Design review of a nanobody against a Pseudonocardia DUF222 domain-containing protein

The target sequence, which may be one domain of the protein: MSPSTNQPLLTPRHLAMLRAVAAGRGEALCGCEPDLLIDGRFCDHLATHELFHAGLIITAEPGPIGRRVAADITDIGRQALTVA

The starting nanobody: QVQLQESGGGLVQAGGSLRLSCAASGRTSSINAVGWFRKAPGKEREFVAAILLLFSLTYYADSVKGRFAFSRDNAKNTVYLQMNSLKPEDTAVYYCVAERRPKSLRMTEETVDYWGQGTQVTVSS

Modelled complex:
Amino acid sequence: MSPSTNQPLLTPRHLAMLRAVAAGRGEALCGCEPDLLIDGRFCDHLATHELFHAGLIITAEPGPIGRRVAADITDIGRQALTVA
Amino acid sequence: QVQLQESGGGLVQAGGSLRLSCAASGRTSSINAVGWFRKAPGKEREFVAAILLLFSLTYYADSVKGRFAFSRDNAKNTVYLQMNSLKPEDTAVYYCVAERRPKSLRMTEETVDYWGQGTQVTVSS
Repeated sequence: MSPSTNQPLLTPRHLAMLRAVAAGRGEALCGCEPDLLIDGRFCDHLATHELFHAGLIITAEPGPIGRRVAADITDIGRQALTVA
Repeated sequence: QVQLQESGGGLVQAGGSLRLSCAASGRTSSINAVGWFRKAPGKEREFVAAILLLFSLTYYADSVKGRFAFSRDNAKNTVYLQMNSLKPEDTAVYYCVAERRPKSLRMTEETVDYWGQGTQVTVSS
């Protein structure tokens, strides 16, 4: 198990991104490490990676590299919003 | 490729406390959630608690909420479950579990990727 000292905190930025995705405003740019767009604008790459890696957001469907698909919030992502 | 080793079980009187440890080895960077299940005699194995390692988000079964709490030792790659106010009903073998890509903090036997061997907790009345 990875120690928590190297792990990010769930910040206001992460929460804002999660809320936007939950509201249907998120798209993912498919790839090995998807990018997130909110209202057509790219989000911070590190925060995006952390949310996808932790499983708080997901692409709505698979797609080839470079395709935009909807981004969805997961059950874990919704749980994070209720705890925060 | 991931091994989970529990420790900290034992015998304790009702109302007492124990701290379970789960140490992981192997390809531990692939693990994103750690949790605990327990198996009591005559009962099915049941979910106890889970922590999402990224962000340290915790989730507890209703039967243990408020009595059990996660903590972590970053230097030792170890997750702890502090068990307070123990009741005889908490008597069980406790299994540390891990998931690579959790979909929910409420784990099921079907979603668990790795199981420990178990540690006995016995709470006497």

Numbering is sequential along each chain and follows no antibody scheme. The site combines the target's N-terminal stretch, including P8, L9 and L10, with helical surfaces around E50 to A54 and D75 to A80. Binder L52, L54, F55 and L57 approach it from CDR2, and P102 and L105 from CDR3, while framework and CDR1 residues gather around target M1. All structures and binding changes here are computed, and none has been checked by experiment. Each variant is made from, and compared with, the best design so far, called the working design.

In complex with the target, the variant with L54->D and L105->N is predicted to have lower affinity. Binder L54 lies against target P8, E50 and A54, and binder L105 against target Q79, but the variant cannot be placed with confidence. Both edits give up nonpolar surface, and the aspartate may also repel target E50.

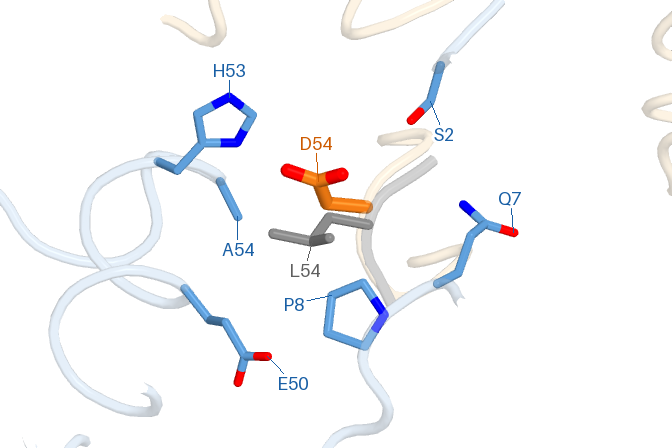
Binder L54->D near target P8, E50, H53 and A54, with the old side chain gray, the new one orange and target residues blue. These views use one predicted model apiece and draw its polar contacts as dashes; the text goes by what most predictions agree on, which may be fewer bonds.

If we introduce L52->A, the prediction is looser binding. The binder's leucine reaches target I76, and with alanine no reliable complex emerges. A methyl group is probably too short to keep that hydrophobic contact.

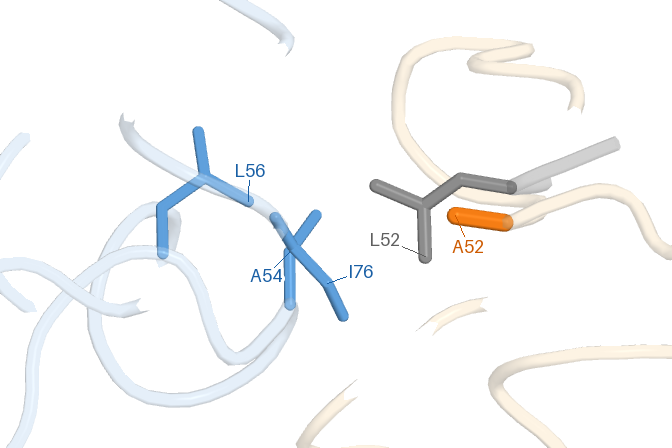
Binder L52->A beside target A54, L56 and I76.

L57->Y in the binder is expected to lower affinity sharply. The leucine rests on target A80, whereas the tyrosine variant has no dependable pose. The likely reading is that a large phenol ring does not fit here.

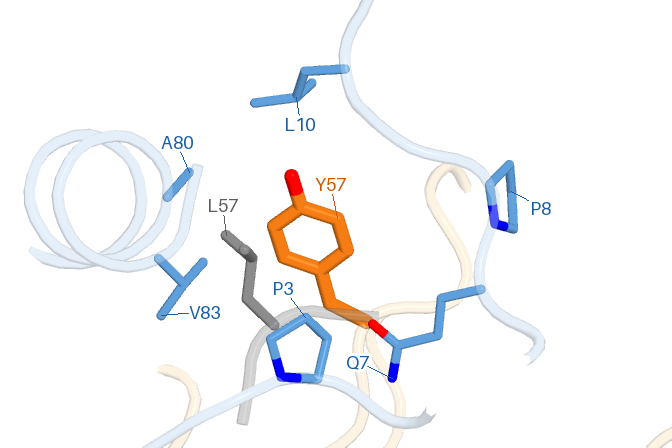
Binder L57->Y with target P8, L10, A80 and V83.

The binder with L52->F and F55->Y is a much weaker predicted hit than the working design. Binder L52 touches target I76, and binder F55 sits in a mostly nonpolar pocket of target P8, L9, L10, H14, L51, A54 and L56. The pose becomes uncertain, perhaps through crowding at 52, a buried hydroxyl at 55, or both.

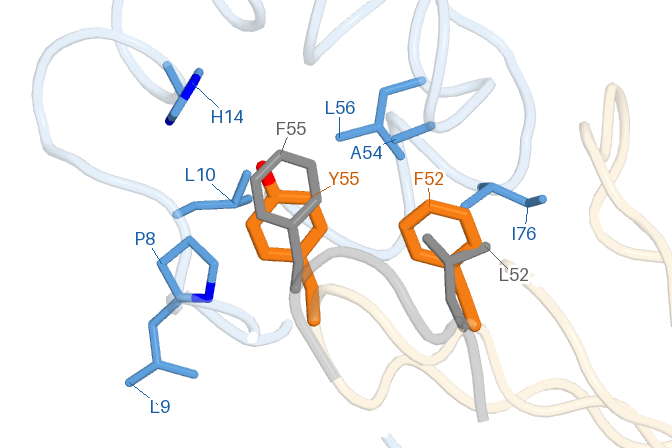
Binder L52->F and F55->Y among target P8, L9, L10, H14, A54, L56 and I76.

The variant with S104->D and R106->K binds about as well as the working design in the model. Binder S104 only grazes the target, while the aspartate hydrogen-bonds to target Q79 but sits near the like charge of target D75, effects that may cancel. Neither residue at 106 makes a lasting contact, and binder L52 loses target I76. The edits are not kept.

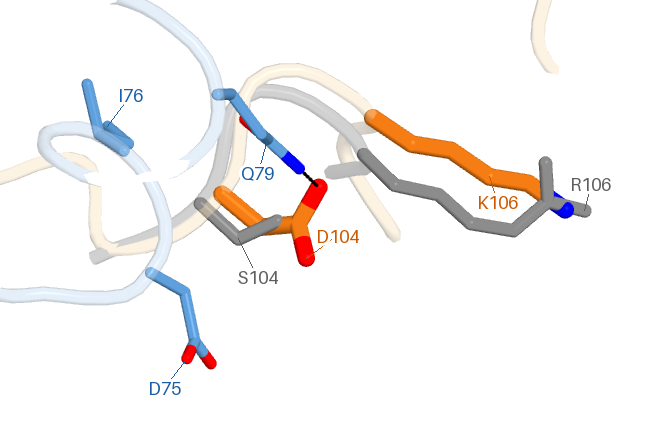
Binder S104->D and R106->K with target D75, I76 and Q79.

L57->V is predicted to be an affinity-neutral change. Valine covers target A80 as leucine does, so a smaller aliphatic side chain seems sufficient. Binder Y59 picks up target Q79 and binder S104 hydrogen-bonds to target D75, without a clear benefit. The starting sequence remains the working design.

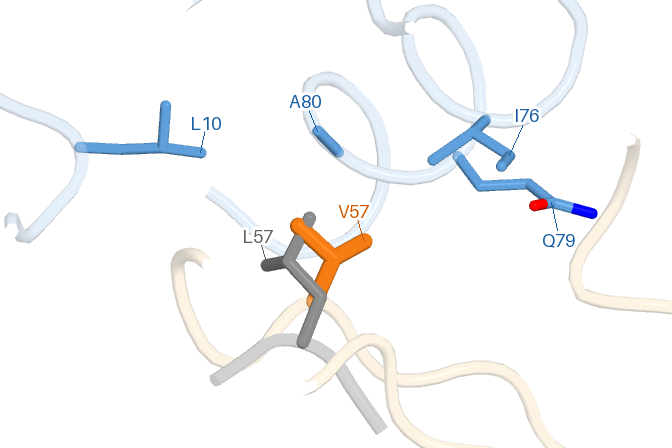
Binder L57->V near target L10, I76, Q79 and A80.

With F55->I and K103->G, the prediction is much looser binding. Binder F55 fills its pocket and K103 merely brushes target D75 and I76, but the variant finds no convincing position. Isoleucine's branch near the backbone may fit badly, or glycine may loosen CDR3; the pair does not separate these explanations.

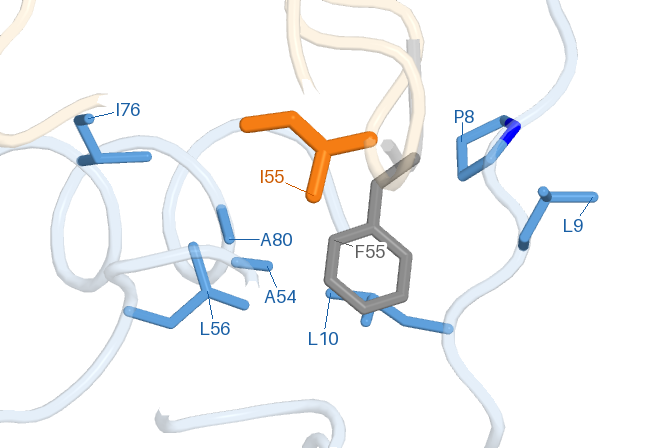
Binder F55->I among target P8, L9, L10, A54 and L56.

L52->A together with R101->N is expected to lower affinity. Binder R101 has no persistent target contact to lose, and the complex is again uncertain. The outcome resembles L52->A alone, so losing the leucine against target I76 could account for it.

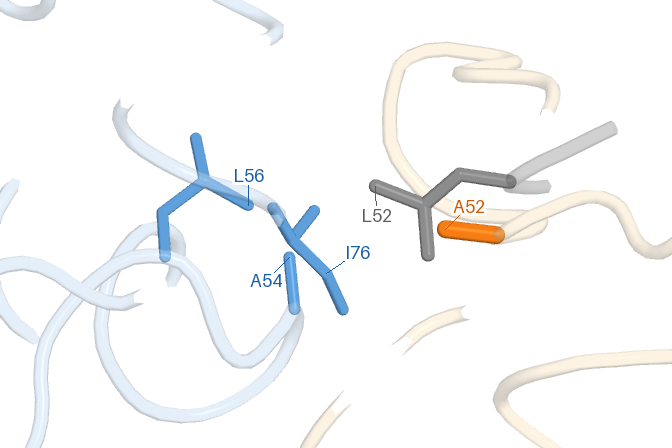
Binder L52->A with target A54, L56 and I76.

The binder with F55->Q is a far weaker predicted hit, with no trustworthy pose. Glutamine offers a polar amide where the ring meets target L9, L10, L51 and L56. Burying it among those leucines probably costs more than it returns.

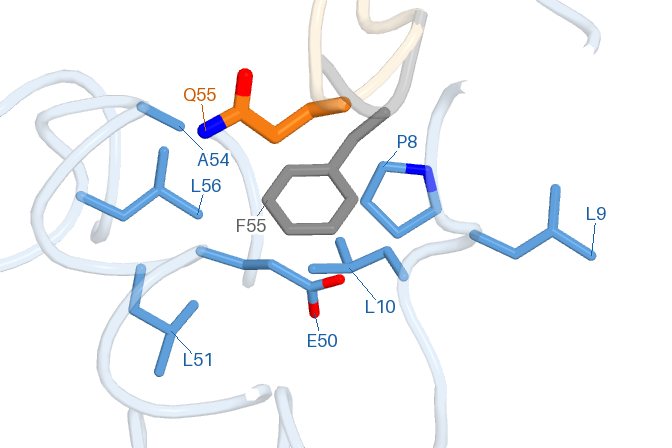
Binder F55->Q, laid onto the earlier design's pose, among target P8, L9, L10, E50, L51, A54 and L56.

The variant with L54->F and F55->L binds more strongly in the model. Binder F54 keeps target P8, E50 and A54 and adds H53. Binder L55 retains target P8, L9, L10 and A54 but gives up H14, L51 and L56. Elsewhere, binder S104 gains a hydrogen bond to target Q79 and binder L52 loses target I76. Moving the ring along the loop may suit the surface better, though neither edit can take sole credit. This becomes the working design.

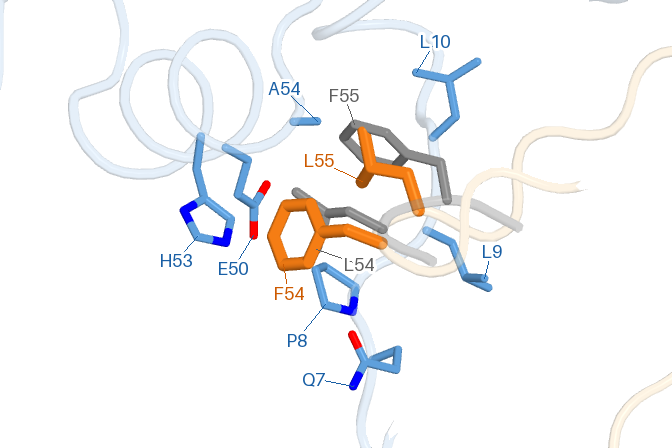
Binder L54->F and F55->L against target P8, L9, L10, E50, H53 and A54.

L55->S is predicted to be a strongly affinity-reducing change. The leucine's contacts with target P8, L9, L10 and A54 give way to an unresolved complex. Serine is small and polar, and presumably leaves the hydrophobic pocket unfilled.

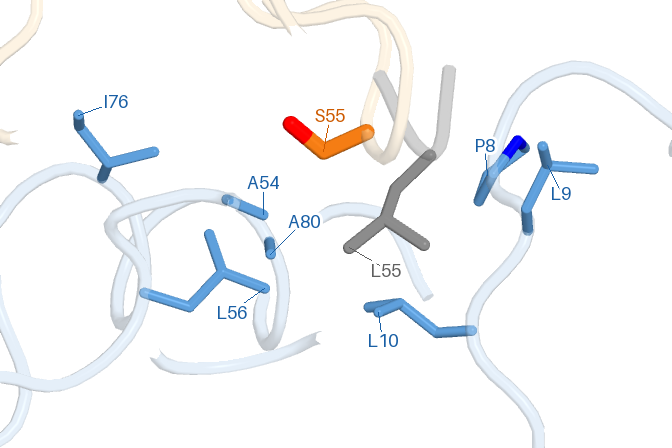
Binder L55->S among target P8, L9, L10, A54 and L56.

If we introduce S104->N, the model gives tighter binding. Both side chains hydrogen-bond to target Q79, but with asparagine, neighboring binder L105 also settles against target I76 and Q79. The neutral amide may hold the bond at a spacing that seats CDR3 better. The edit is carried forward.

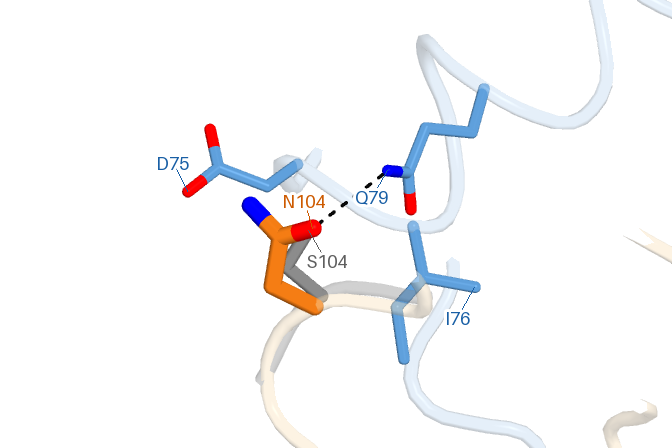
Binder S104->N beside target D75, I76 and Q79.

L53->E with Y59->W is expected to leave affinity about intact. Binder 53 touches target M1 as either residue, and tryptophan extends binder 59 from target Q79 onto T82 and V83. Binder L55 gains target L56, while binder N74 loses target S4. The wider footprint brings no clear return, and neither edit is kept.

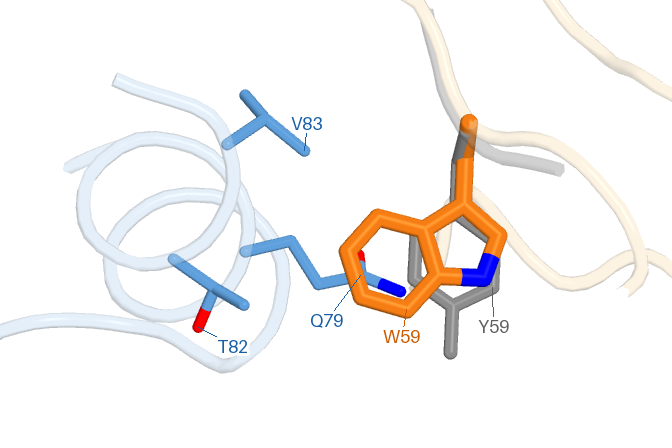
Binder Y59->W with target Q79, T82 and V83.

The binder with F54->L and L105->I is a much weaker predicted hit. Leucine at 54 keeps target H53 and A54 but loses P8 and E50. Isoleucine at 105 keeps its packing and backbone hydrogen bond with target Q79 but loses I76. Binder Y59 also leaves target Q79, though binder L57 gains target V83. Thinner packing in both loops may explain the drop.

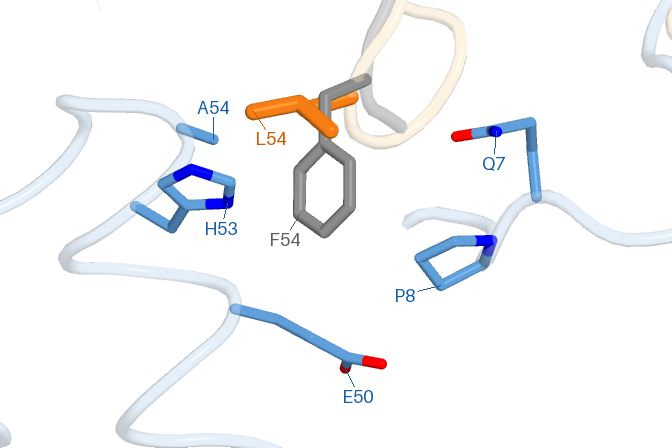
Binder F54->L near target P8, E50, H53 and A54.

The variant with F54->R and L105->G binds far more weakly in the model and cannot be positioned reliably. Arginine replaces the ring spanning target P8, E50, H53 and A54, and glycine removes the side chain against target I76 and Q79. Any attraction to target E50 seems insufficient to offset these combined losses.

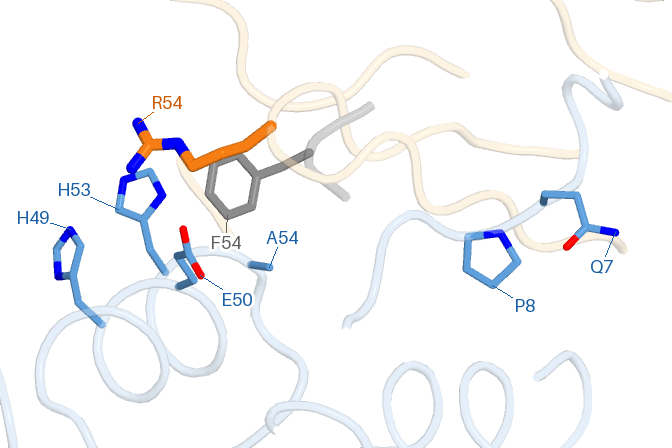
Binder F54->R near target P8, H49, E50, H53 and A54.

L55->N is predicted to reduce affinity greatly, and leaves the pose in doubt. Binder L55 nestles against target P8, L9, L10 and A54, with a hydrogen bond between its backbone and that of target P8. Asparagine is close to leucine in size, which suggests that this pocket needs nonpolar character as well as volume.

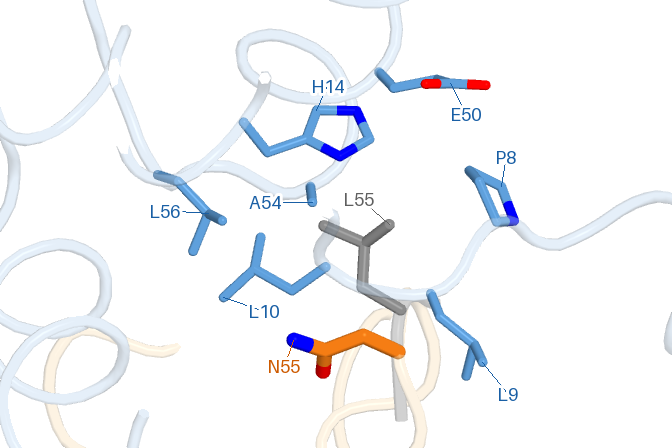
Binder L55->N among target P8, L9, L10, H14, A54 and L56.

With F54->Y, the prediction is steady binding. Tyrosine meets the same target residues, P8, E50, H53 and A54, and binder L57 gains target V83. The ring appears to do the work, with the hydroxyl merely tolerated. The working design keeps phenylalanine.

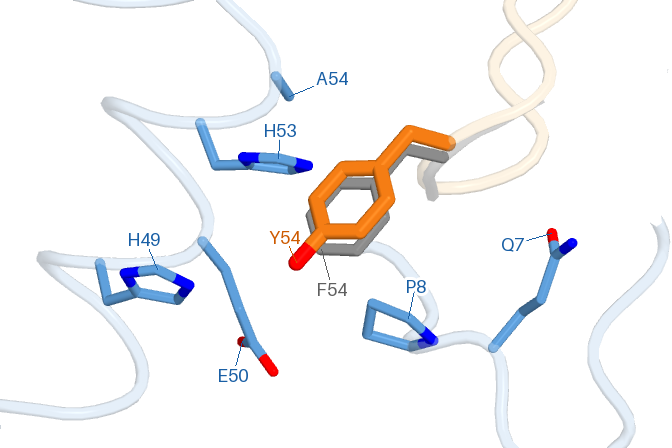
Binder F54->Y against target P8, H49, E50, H53 and A54.

N104->Q in the binder is expected to lower affinity sharply. The hydrogen bond to target Q79 disappears, and glutamine only skims target I76 and Q79. Binder L105, Y59 and N74 also lose target I76, Q79 and S4, respectively. The extra methylene probably carries the amide past its partner and unsettles the interface.

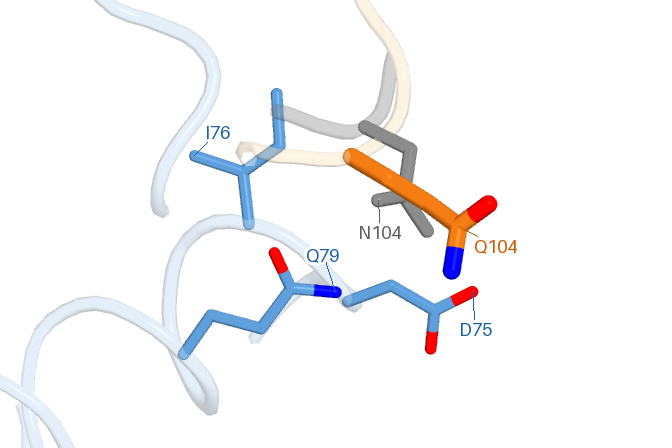
Binder N104->Q beside target D75, I76 and Q79.

The binder with L57->V, now on the F54, L55 and N104 background, is a stronger predicted hit. Valine still covers target A80. Binder L52 regains target I76, and binder L55 gains target E50 while ceasing to pack against L10; binder A24 and L53 release target M1. The shorter side chain may let CDR2 settle differently. The edit is kept, and its earlier neutral result suggests that the benefit depends on the surrounding residues.

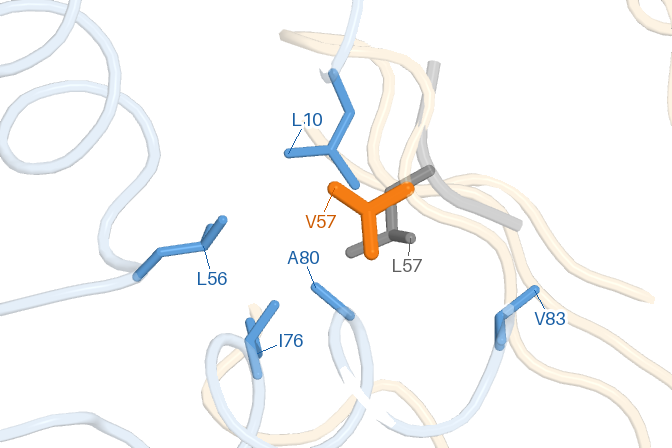
Binder L57->V near target L10, L56, I76, A80 and V83.

The best design overall carries L54->F, F55->L, L57->V and S104->N: QVQLQESGGGLVQAGGSLRLSCAASGRTSSINAVGWFRKAPGKEREFVAAILLFLSVTYYADSVKGRFAFSRDNAKNTVYLQMNSLKPEDTAVYYCVAERRPKNLRMTEETVDYWGQGTQVTVSS

It is predicted to bind far better than the start, and its interface is modelled with confidence. That interface includes a backbone hydrogen bond between binder L55 and target L10, and a hydrogen bond from framework R72 to target Q7.

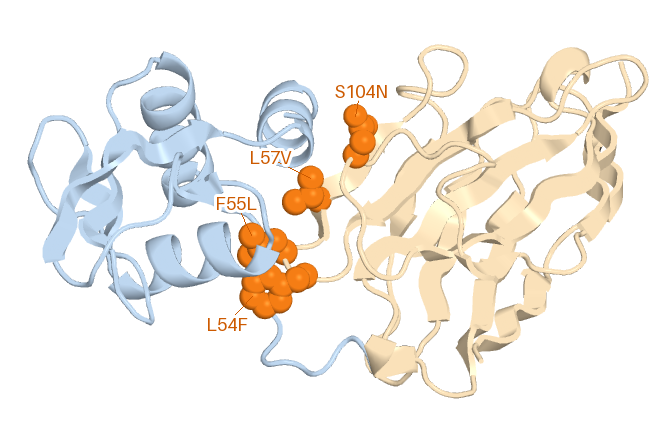
The whole final complex, with the target pale blue, the binder pale orange and side chains that differ from the start as orange spheres.

Against this target, the predictions favor a hydrophobic CDR2 supported by closely spaced hydrogen bonds from CDR3. Binder 54 does best with an aromatic ring, phenylalanine or tyrosine, across target P8, E50, H53 and A54. Beside it, binder 55 favors leucine in the pocket by target P8, L9 and A54. Binder 57 suits a compact aliphatic residue over target A80, preferably valine in this background, and binder 52 is best left as leucine against target I76. In CDR3, the predictions favor asparagine at 104 to bond with target Q79, with P102 and L105 retained against target I76.

The clearest things to avoid, on these predictions, are polar residues at 55, alanine at 52, tyrosine at 57 and glutamine at 104. Charges at 54, isoleucine or tyrosine at 55, phenylalanine at 52 and replacements for L105 also appear in variants with weaker predicted binding, but only alongside other edits, so their individual costs remain uncertain.